# Minibinder mutations at the surface of a bacterial thymidylate kinase

Target, a bacterial thymidylate kinase: MMGILIAVEGVDASGKQTQTELLYQHLINKGIDVRRLSFPVYTSDSSAGVRMYLNGELSERAEDITAYAASSLFAADRFLSYKSDWGKDYENGKLILCDRYVGSNMIHQACKLEGEEKDKFLDWLDDFEFGIYSLPKPDLTLFLDMPPEKGRELIAARRNKIDNSEQHDIHERDSAYLEKSYHNACAVADKFGWTRVCCVDGDKIRTVEDISREICAIADKVLKN

Starting binder, 83 residues: MTEKEKKIFLELYDAGEKLPPGLRAVVTDEEIKELVEKLKEYGVTISKKDLREVIYAVEQNGEDMIDEAMEAVIKKLYELADR

Modelled complex:
Amino acid sequence: MMGILIAVEGVDASGKQTQTELLYQHLINKGIDVRRLSFPVYTSDSSAGVRMYLNGELSERAEDITAYAASSLFAADRFLSYKSDWGKDYENGKLILCDRYVGSNMIHQACKLEGEEKDKFLDWLDDFEFGIYSLPKPDLTLFLDMPPEKGRELIAARRNKIDNSEQHDIHERDSAYLEKSYHNACAVADKFGWTRVCCVDGDKIRTVEDISREICAIADKVLKN
Amino acid sequence: MTEKEKKIFLELYDAGEKLPPGLRAVVTDEEIKELVEKLKEYGVTISKKDLREVIYAVEQNGEDMIDEAMEAVIKKLYELADR
């Protein structure tokens, strides 16, 4: 009997790592046999191509590598680690909790494209990872919807707490990428029917505990089915 | 974490922000060399190869700046560094 796969997706500063940890603890406390994964699997040969790309070994500029070429490296990391490692756990009925999965490949590589070309790319990538590579489709994809302006405020506050300095604006290039990746994430979530978890209530960021209660309730419903 | 360790973490974090997939940036060999030299100013000697492993850990575990995750990153740095 195949297992269950839950993916937690979100742009930088969405609280993805925090919420994945809380969901993991929730599942463990319920006695569920859970394996937590993060992608890319940097410690494995499965990510060798990804590491060459990120280290600038293929090009010093990420934009010189097409969305199709770059995404295929990230997809290969998932396929290779599935066949050589975590696939057995999934096929033996474990719950796989992913901090990032196929959705992150869609969000970030689609930033290289616009309009109809982006839509064609997303359809291709969906079939490549889930069809050709036959990777498991998530039973639940949680998209942590943190608006970019609020995400920037959160990053700035966290940094100021660490270095005890004046508030600094984040780098303009980083802010532009956050905007672009957020809009792509929303589009991908709509296109593929992900479960959106709104991280704000009006003008305020929701508490970590409040968001976690919603996420855990959603996950519990999936497990009951 | 000490004040020195907090500063080290932020240097690693800023390098790690260049790792997201997509169009944003890569961490080149020249940039990693510069970070190796900067860490020497904090009393940490680490190879380029090992430093890249620490940066990957920051990307996966340090983004939300949770105390336990930051401490784990610093611990990994010390384990890989020459003492």

The site on the target includes a polar stretch from Asp12 to Thr18, a patch around Tyr42 and Leu54, a region lined by Phe74, Arg100, His108 and Tyr177, and a helix carrying Arg158, Arg159 and Ile162. Every structure and outcome here is computed, and none is measured.

Each step mutates the baseline, meaning the best design so far, and is compared with it. Mutated residues always belong to the binder.

## Helix 3 and the loop after it

Step 1 is Glu59→Asn/Glu63→Asn. Glu59 hydrogen-bonds to target Tyr42 and forms a salt bridge with Arg100, while Glu63 pairs with target Lys16, lies near Asp12 and makes a backbone hydrogen bond to Gln17. The binder bearing these mutations is predicted to underperform the baseline. Asn59 keeps the Tyr42 bond, but Asn63 only grazes the target and both salt bridges disappear. Losing charge pairing is a plausible cause, though the two mutations cannot be separated.

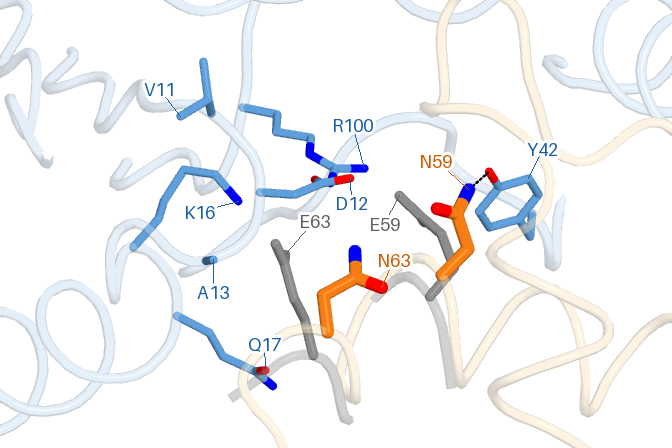
Glu59→Asn/Glu63→Asn near target Lys16, Tyr42 and Arg100, with old side chains in gray, new ones in orange and target residues in blue. Dashes in these pictures mark polar contacts in a single prediction; the text follows the consensus of the predictions, so the two can differ.

Step 2 is Tyr56→Glu/Glu63→Arg. Tyr56 rests against target Tyr42 and Arg51 and hydrogen-bonds to Asn55, and Glu63 is the partner of target Lys16. Predicted binding shows a large loss relative to the baseline. No reliable bound arrangement emerges, so there are no new contacts to interpret. Removing the ring or placing a positive charge beside the lysine could each be responsible.

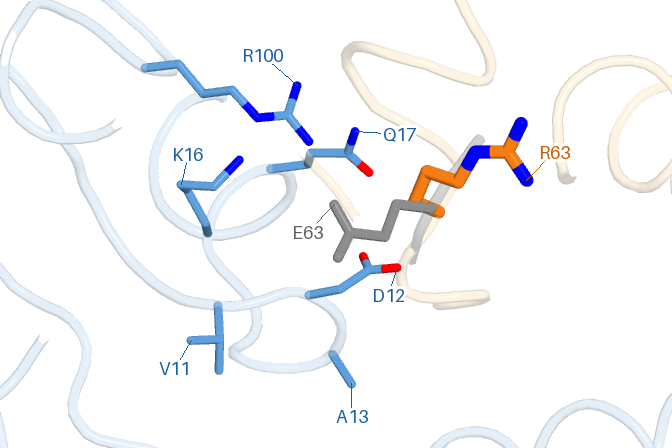
Glu63→Arg with target Asp12, Lys16, Gln17 and Arg100.

Step 3, Tyr56→Asn/Met70→Phe, replaces the same ring along with a helix 4 methionine that touches target Ile162. With these changes, the binder is expected to bind far worse. Again its placement is uncertain. The two large losses share the removal of Tyr56, suggesting that a small polar side chain cannot replace its broad surface.

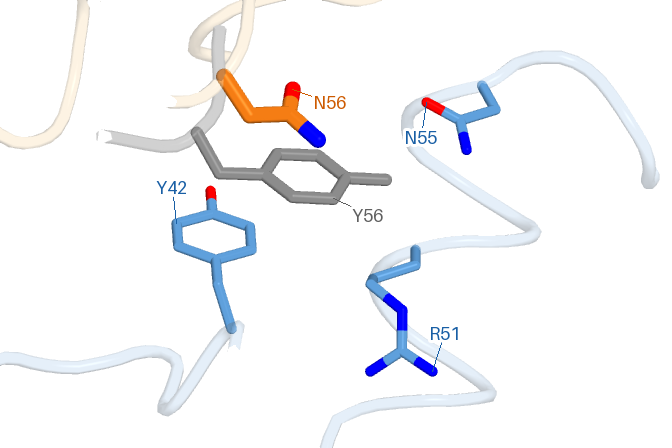
Tyr56→Asn with target Tyr42, Arg51 and Asn55.

## The loop after helix 1, and Gln60

Step 4 is Pro21→Gly/Arg24→Met. Pro21 lies against target His108, while Arg24 forms salt bridges with target Asp12 and Asp174 and leans on Tyr177. This binder is predicted to outperform the baseline, and both mutations are carried forward. Gly21 only brushes Asp12 and Tyr177, and Met24 keeps the Tyr177 contact without either salt bridge. The contacts alone do not explain the gain. Perhaps glycine lets the loop settle differently, or an uncharged chain sits more comfortably by the aromatic ring.

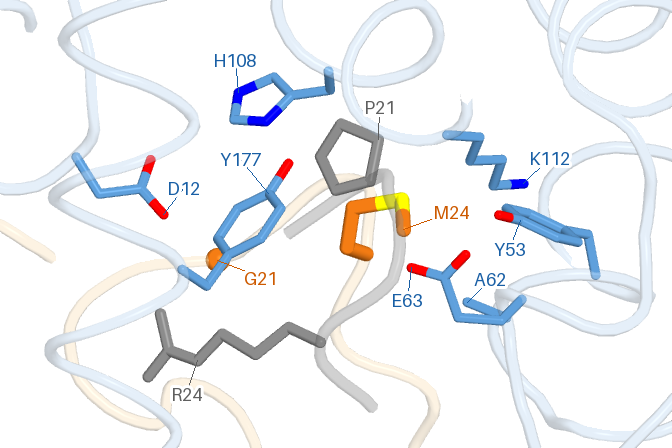
Pro21→Gly/Arg24→Met with target Asp12, His108 and Tyr177, the old binder laid onto the new pose.

Step 5 is Gly22→Leu/Gln60→Lys. The backbone of Gly22 hydrogen-bonds to target Asp12. Gln60 touches target Tyr42, bonds to the backbone of Pro40 and uses its own backbone to bond to Gln17. The modelled result is a large loss of binding. Leu22 makes only glancing contact around Phe74 and Arg100, Lys60 keeps just the Gln17 bond, and binder Val26 and Thr28 leave target Glu60. This version of the loop may have trouble seating a leucine, though the lysine could also contribute.

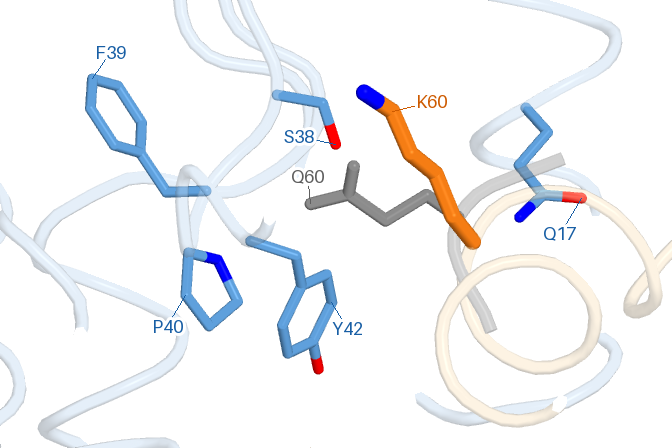
Gln60→Lys with target Gln17, Pro40 and Tyr42.

Step 6, Asp29→Lys/Gln60→Lys, pairs the same glutamine replacement with a change to a helix 2 residue that just reaches target Asn55. This variant is expected to bind far worse. The binder shifts on the target, Lys29 finds no lasting partner and Lys60 hardly reaches Gln17. Lost anchoring at Pro40 and Tyr42 may contribute, as may the added positive charge near a site rich in arginine.

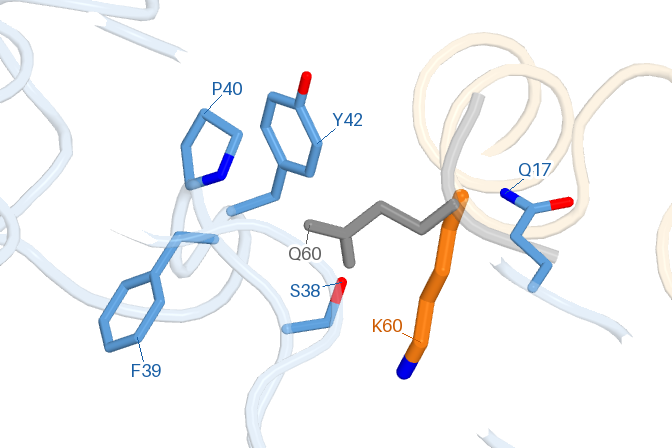
Gln60→Lys beside target Gln17, Ser38, Pro40 and Tyr42.

Step 7 is Gly22→Leu/Met24→Trp, removing the glycine bonded to target Asp12 and the methionine resting on Tyr177. The binder is predicted to underperform the baseline by a wide margin. Leu22 settles against target Phe74, Ser104 and His108 and makes a backbone bond to Gln109. However, Trp24 leaves Tyr177 and only skims Ala62, and binder Leu23 loses target His108. Two bulky additions may be more than this loop can arrange.

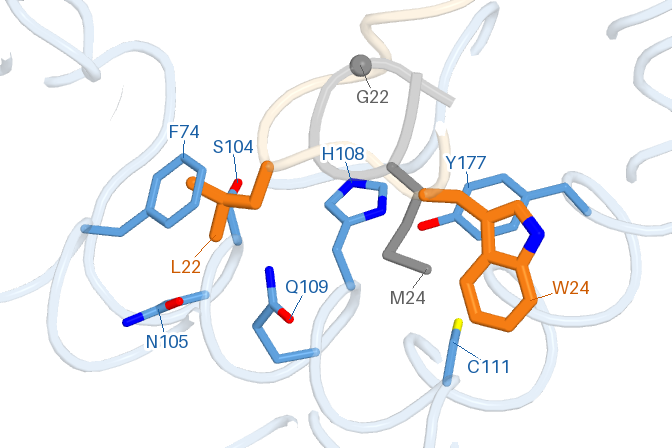
Gly22→Leu/Met24→Trp with target Phe74, His108 and Tyr177, the old binder laid onto the new pose.

Step 8 is Pro20→Arg/Leu23→Gly. Pro20 lightly contacts target Asp12, Asp174 and Tyr177, while Leu23 sits against Phe74 and His108. Predicted binding shows a gain over the baseline, and both mutations are kept. Arg20 lies against target Asp12, although it also approaches the like charge of Arg100. Binder Gly21, Gly22 and Gly23 now make backbone hydrogen bonds to target Tyr177, Gln109 and Tyr53, respectively. Three consecutive glycines probably let the main chain reach these polar groups, but the arginine may share the credit.

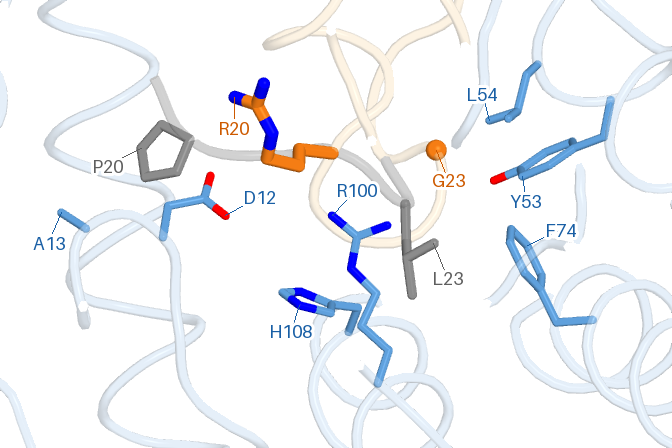
Pro20→Arg/Leu23→Gly with target Asp12, Tyr53, Phe74, Arg100 and His108.

## Around the glycine loop and the end of helix 3

Step 9 is Glu17→Asp/Gly62→Ser. Binder Glu17 sits near the like charge of target Asp174, and Gly62 scarcely reaches target Gln17. The variant is expected to bind about equally well, so the baseline stays. Asp17 is close to both Asp12 and Asp174, and Ser62 remains peripheral. Shortening the acid evidently leaves the charge mismatch in place.

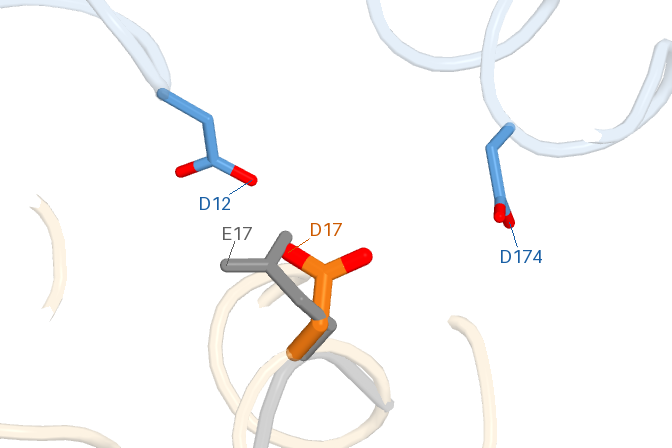
Glu17→Asp with target Asp12 and Asp174.

Step 10 is Gly22→Leu/Arg52→Phe. Gly22 now bonds through its backbone to target Gln109, and Arg52 both touches and hydrogen-bonds to target Asn55. This binder is predicted to perform like the baseline. Leu22 keeps the Gln109 bond and contacts Phe74, Arg100 and His108, while Phe52 touches Asn55 without bonding to it. Leucine may be tolerated now because removing Leu23 has freed the space by Phe74 and His108.

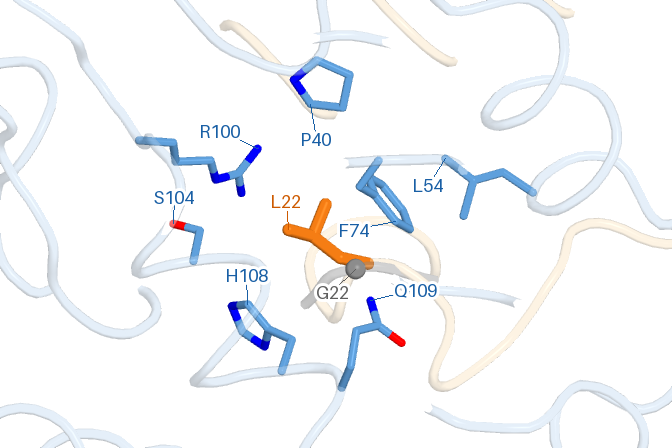
Gly22→Leu with target Phe74, Arg100, His108 and Gln109.

Step 11 is Gln60→Lys/Gly62→Ser. In this baseline, Gln60 lies against target Ser38 and Tyr42 and bonds to the Pro40 backbone, while Gly62 sits at the edge of target Gln17. Modelled binding shows a loss. Lys60 keeps the surface contacts but drops the hydrogen bond, and Ser62 changes little. Since the serine was tolerated in step 9, lysine is the likelier cause.

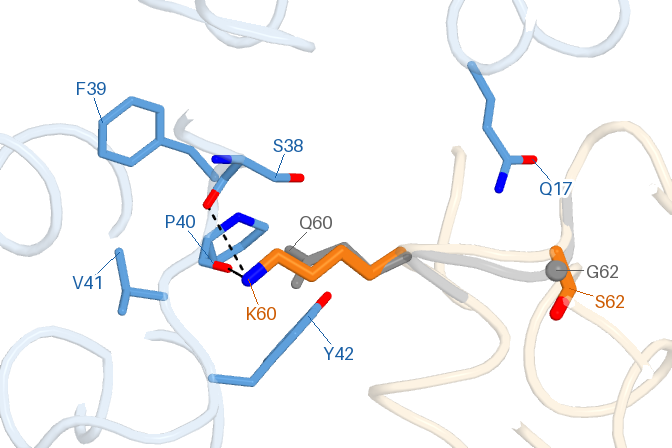
Gln60→Lys/Gly62→Ser with target Gln17, Ser38, Pro40 and Tyr42.

Step 12 repeats Gly22→Leu/Gln60→Lys on the current baseline, replacing the residues bonded to target Gln109 and Pro40. This time the binder is expected to bind about equally well, and the baseline is unchanged. Leu22 keeps its Gln109 bond and nestles against Phe74, Ser104 and His108, while Lys60 touches only Ser38. The leucine's contacts may offset what the lysine gives up. The contrast with step 5 shows how much the same mutations can depend on neighboring residues.

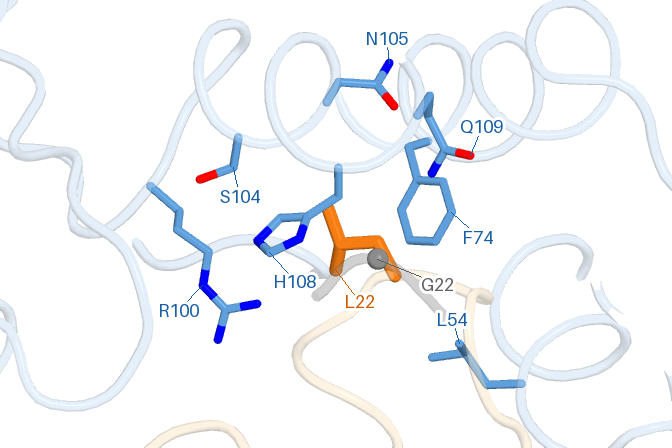
Gly22→Leu with target Phe74, Ser104, His108 and Gln109.

## Contacts with target Tyr42, Tyr177 and Gln17

Step 13 is Tyr56→Phe/Glu59→Leu. Tyr56 contacts target Tyr42, Arg51 and Asn55, and Glu59 bonds to Tyr42 and pairs with Arg100. The binder is predicted to match the baseline. Phe56 lies against Tyr42, Arg51, Leu54 and Asn55, and Leu59 still touches Tyr42. Both the hydroxyl and the salt bridge appear dispensable in this combination, which hints that Glu63 mattered more in step 1, although the baseline was different then.

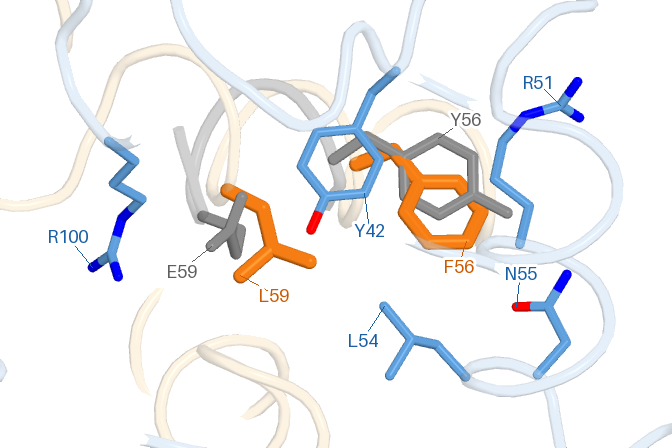
Tyr56→Phe/Glu59→Leu with target Tyr42, Arg51, Leu54, Asn55 and Arg100.

Step 14, Tyr56→Phe/Met65→Tyr, again removes the hydroxyl by target Asn55 and also replaces a methionine touching target Arg158, Arg159 and Ile162. The predicted result is parity with the baseline. Phe56 holds its place against Tyr42 and Arg51, while Tyr65 turns toward target Gln17 and Thr18. Binder Tyr13 picks up contacts with Arg158 and Arg159, possibly covering for the methionine.

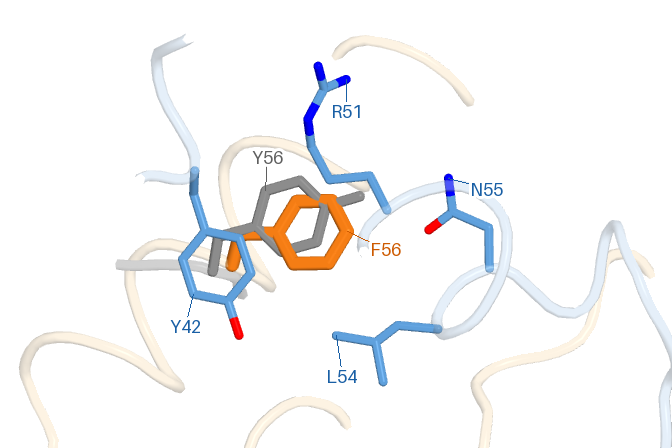
Tyr56→Phe with target Tyr42, Arg51, Leu54 and Asn55.

Step 15 is Met24→Val/Asn61→His. Met24 touches target Lys112 and Tyr177, and Asn61 makes a backbone bond to target Gln17. The variant is expected to bind about as well as the baseline. Val24 loses Lys112 but retains Tyr177, so a smaller nonpolar group seems sufficient. His61 keeps the Gln17 bond, which needs no particular side chain.

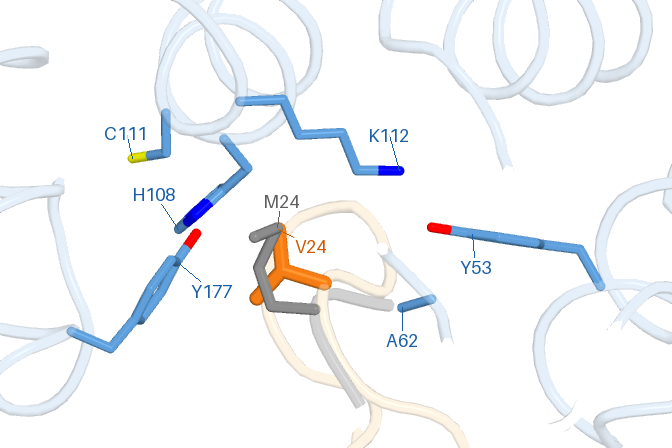
Met24→Val with target His108, Lys112 and Tyr177.

Step 16 is Tyr56→Thr/Asp64→Thr. Tyr56 supplies the ring by target Tyr42 and Arg51. Asp64 fits against target Gly15 and Gln17, hydrogen-bonds to Gln17 and Thr18, and forms a salt bridge with Arg158. This binder is predicted to fall far below the baseline. Thr56 touches only Tyr42, and Thr64 has no persistent contact. Two likely anchors are disrupted together, so neither mutation can take all the blame.

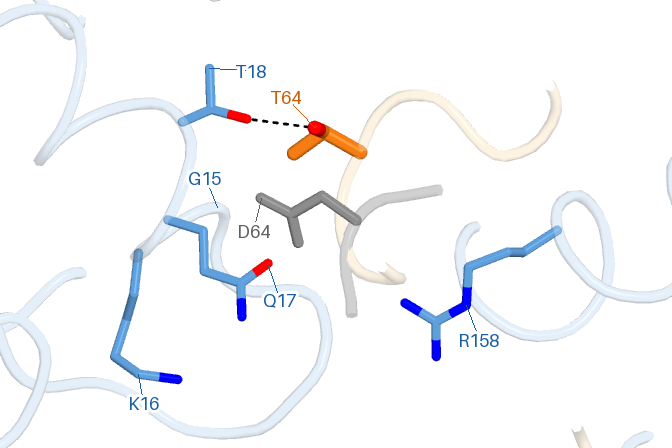
Asp64→Thr with target Gly15, Gln17, Thr18 and Arg158.

## The interface as a whole

The best design is the one from step 8, carrying Pro20→Arg/Pro21→Gly/Leu23→Gly/Arg24→Met. It is predicted to bind far better than the starting binder, with a confidently modelled interface.

Its sequence: MTEKEKKIFLELYDAGEKLRGGGMAVVTDEEIKELVEKLKEYGVTISKKDLREVIYAVEQNGEDMIDEAMEAVIKKLYELADR

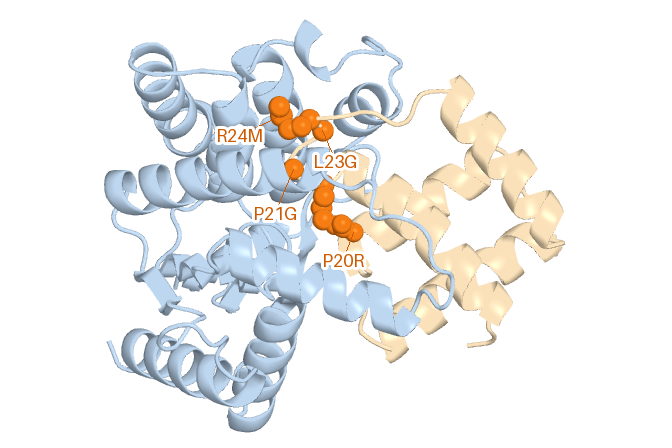
The final complex, with the target in pale blue, the binder in pale orange and side chains that differ from the start as orange spheres.

The predictions favor a glycine-rich binder loop at 21–23 whose backbone reaches target Tyr177, Gln109 and Tyr53. Arg20 lies beside target Asp12, and a modest nonpolar residue at 24, methionine or valine, meets Tyr177. Leucine at 22 is tolerated in the loop with Arg20 and Gly23, but brings no predicted gain.

They also favor an aromatic ring at binder position 56 against target Tyr42 and Arg51, glutamine at 60 for the Pro40 backbone, and acids at 63 and 64 facing target Lys16, Thr18 and Arg158. Binder Leu10, Met65 and Met70 cover target Ile162, and Val26 and Val27 meet Leu54, though these roles are largely untested. Positions 52, 59, 61 and 62 look more permissive.

The predictions argue against small polar or acidic residues at 56, removing the acids at 63 and 64, lysine at 60, and crowding the loop with Leu22, Leu23 and Trp24 together. Because every step changes two residues, these preferences are inferred from combinations.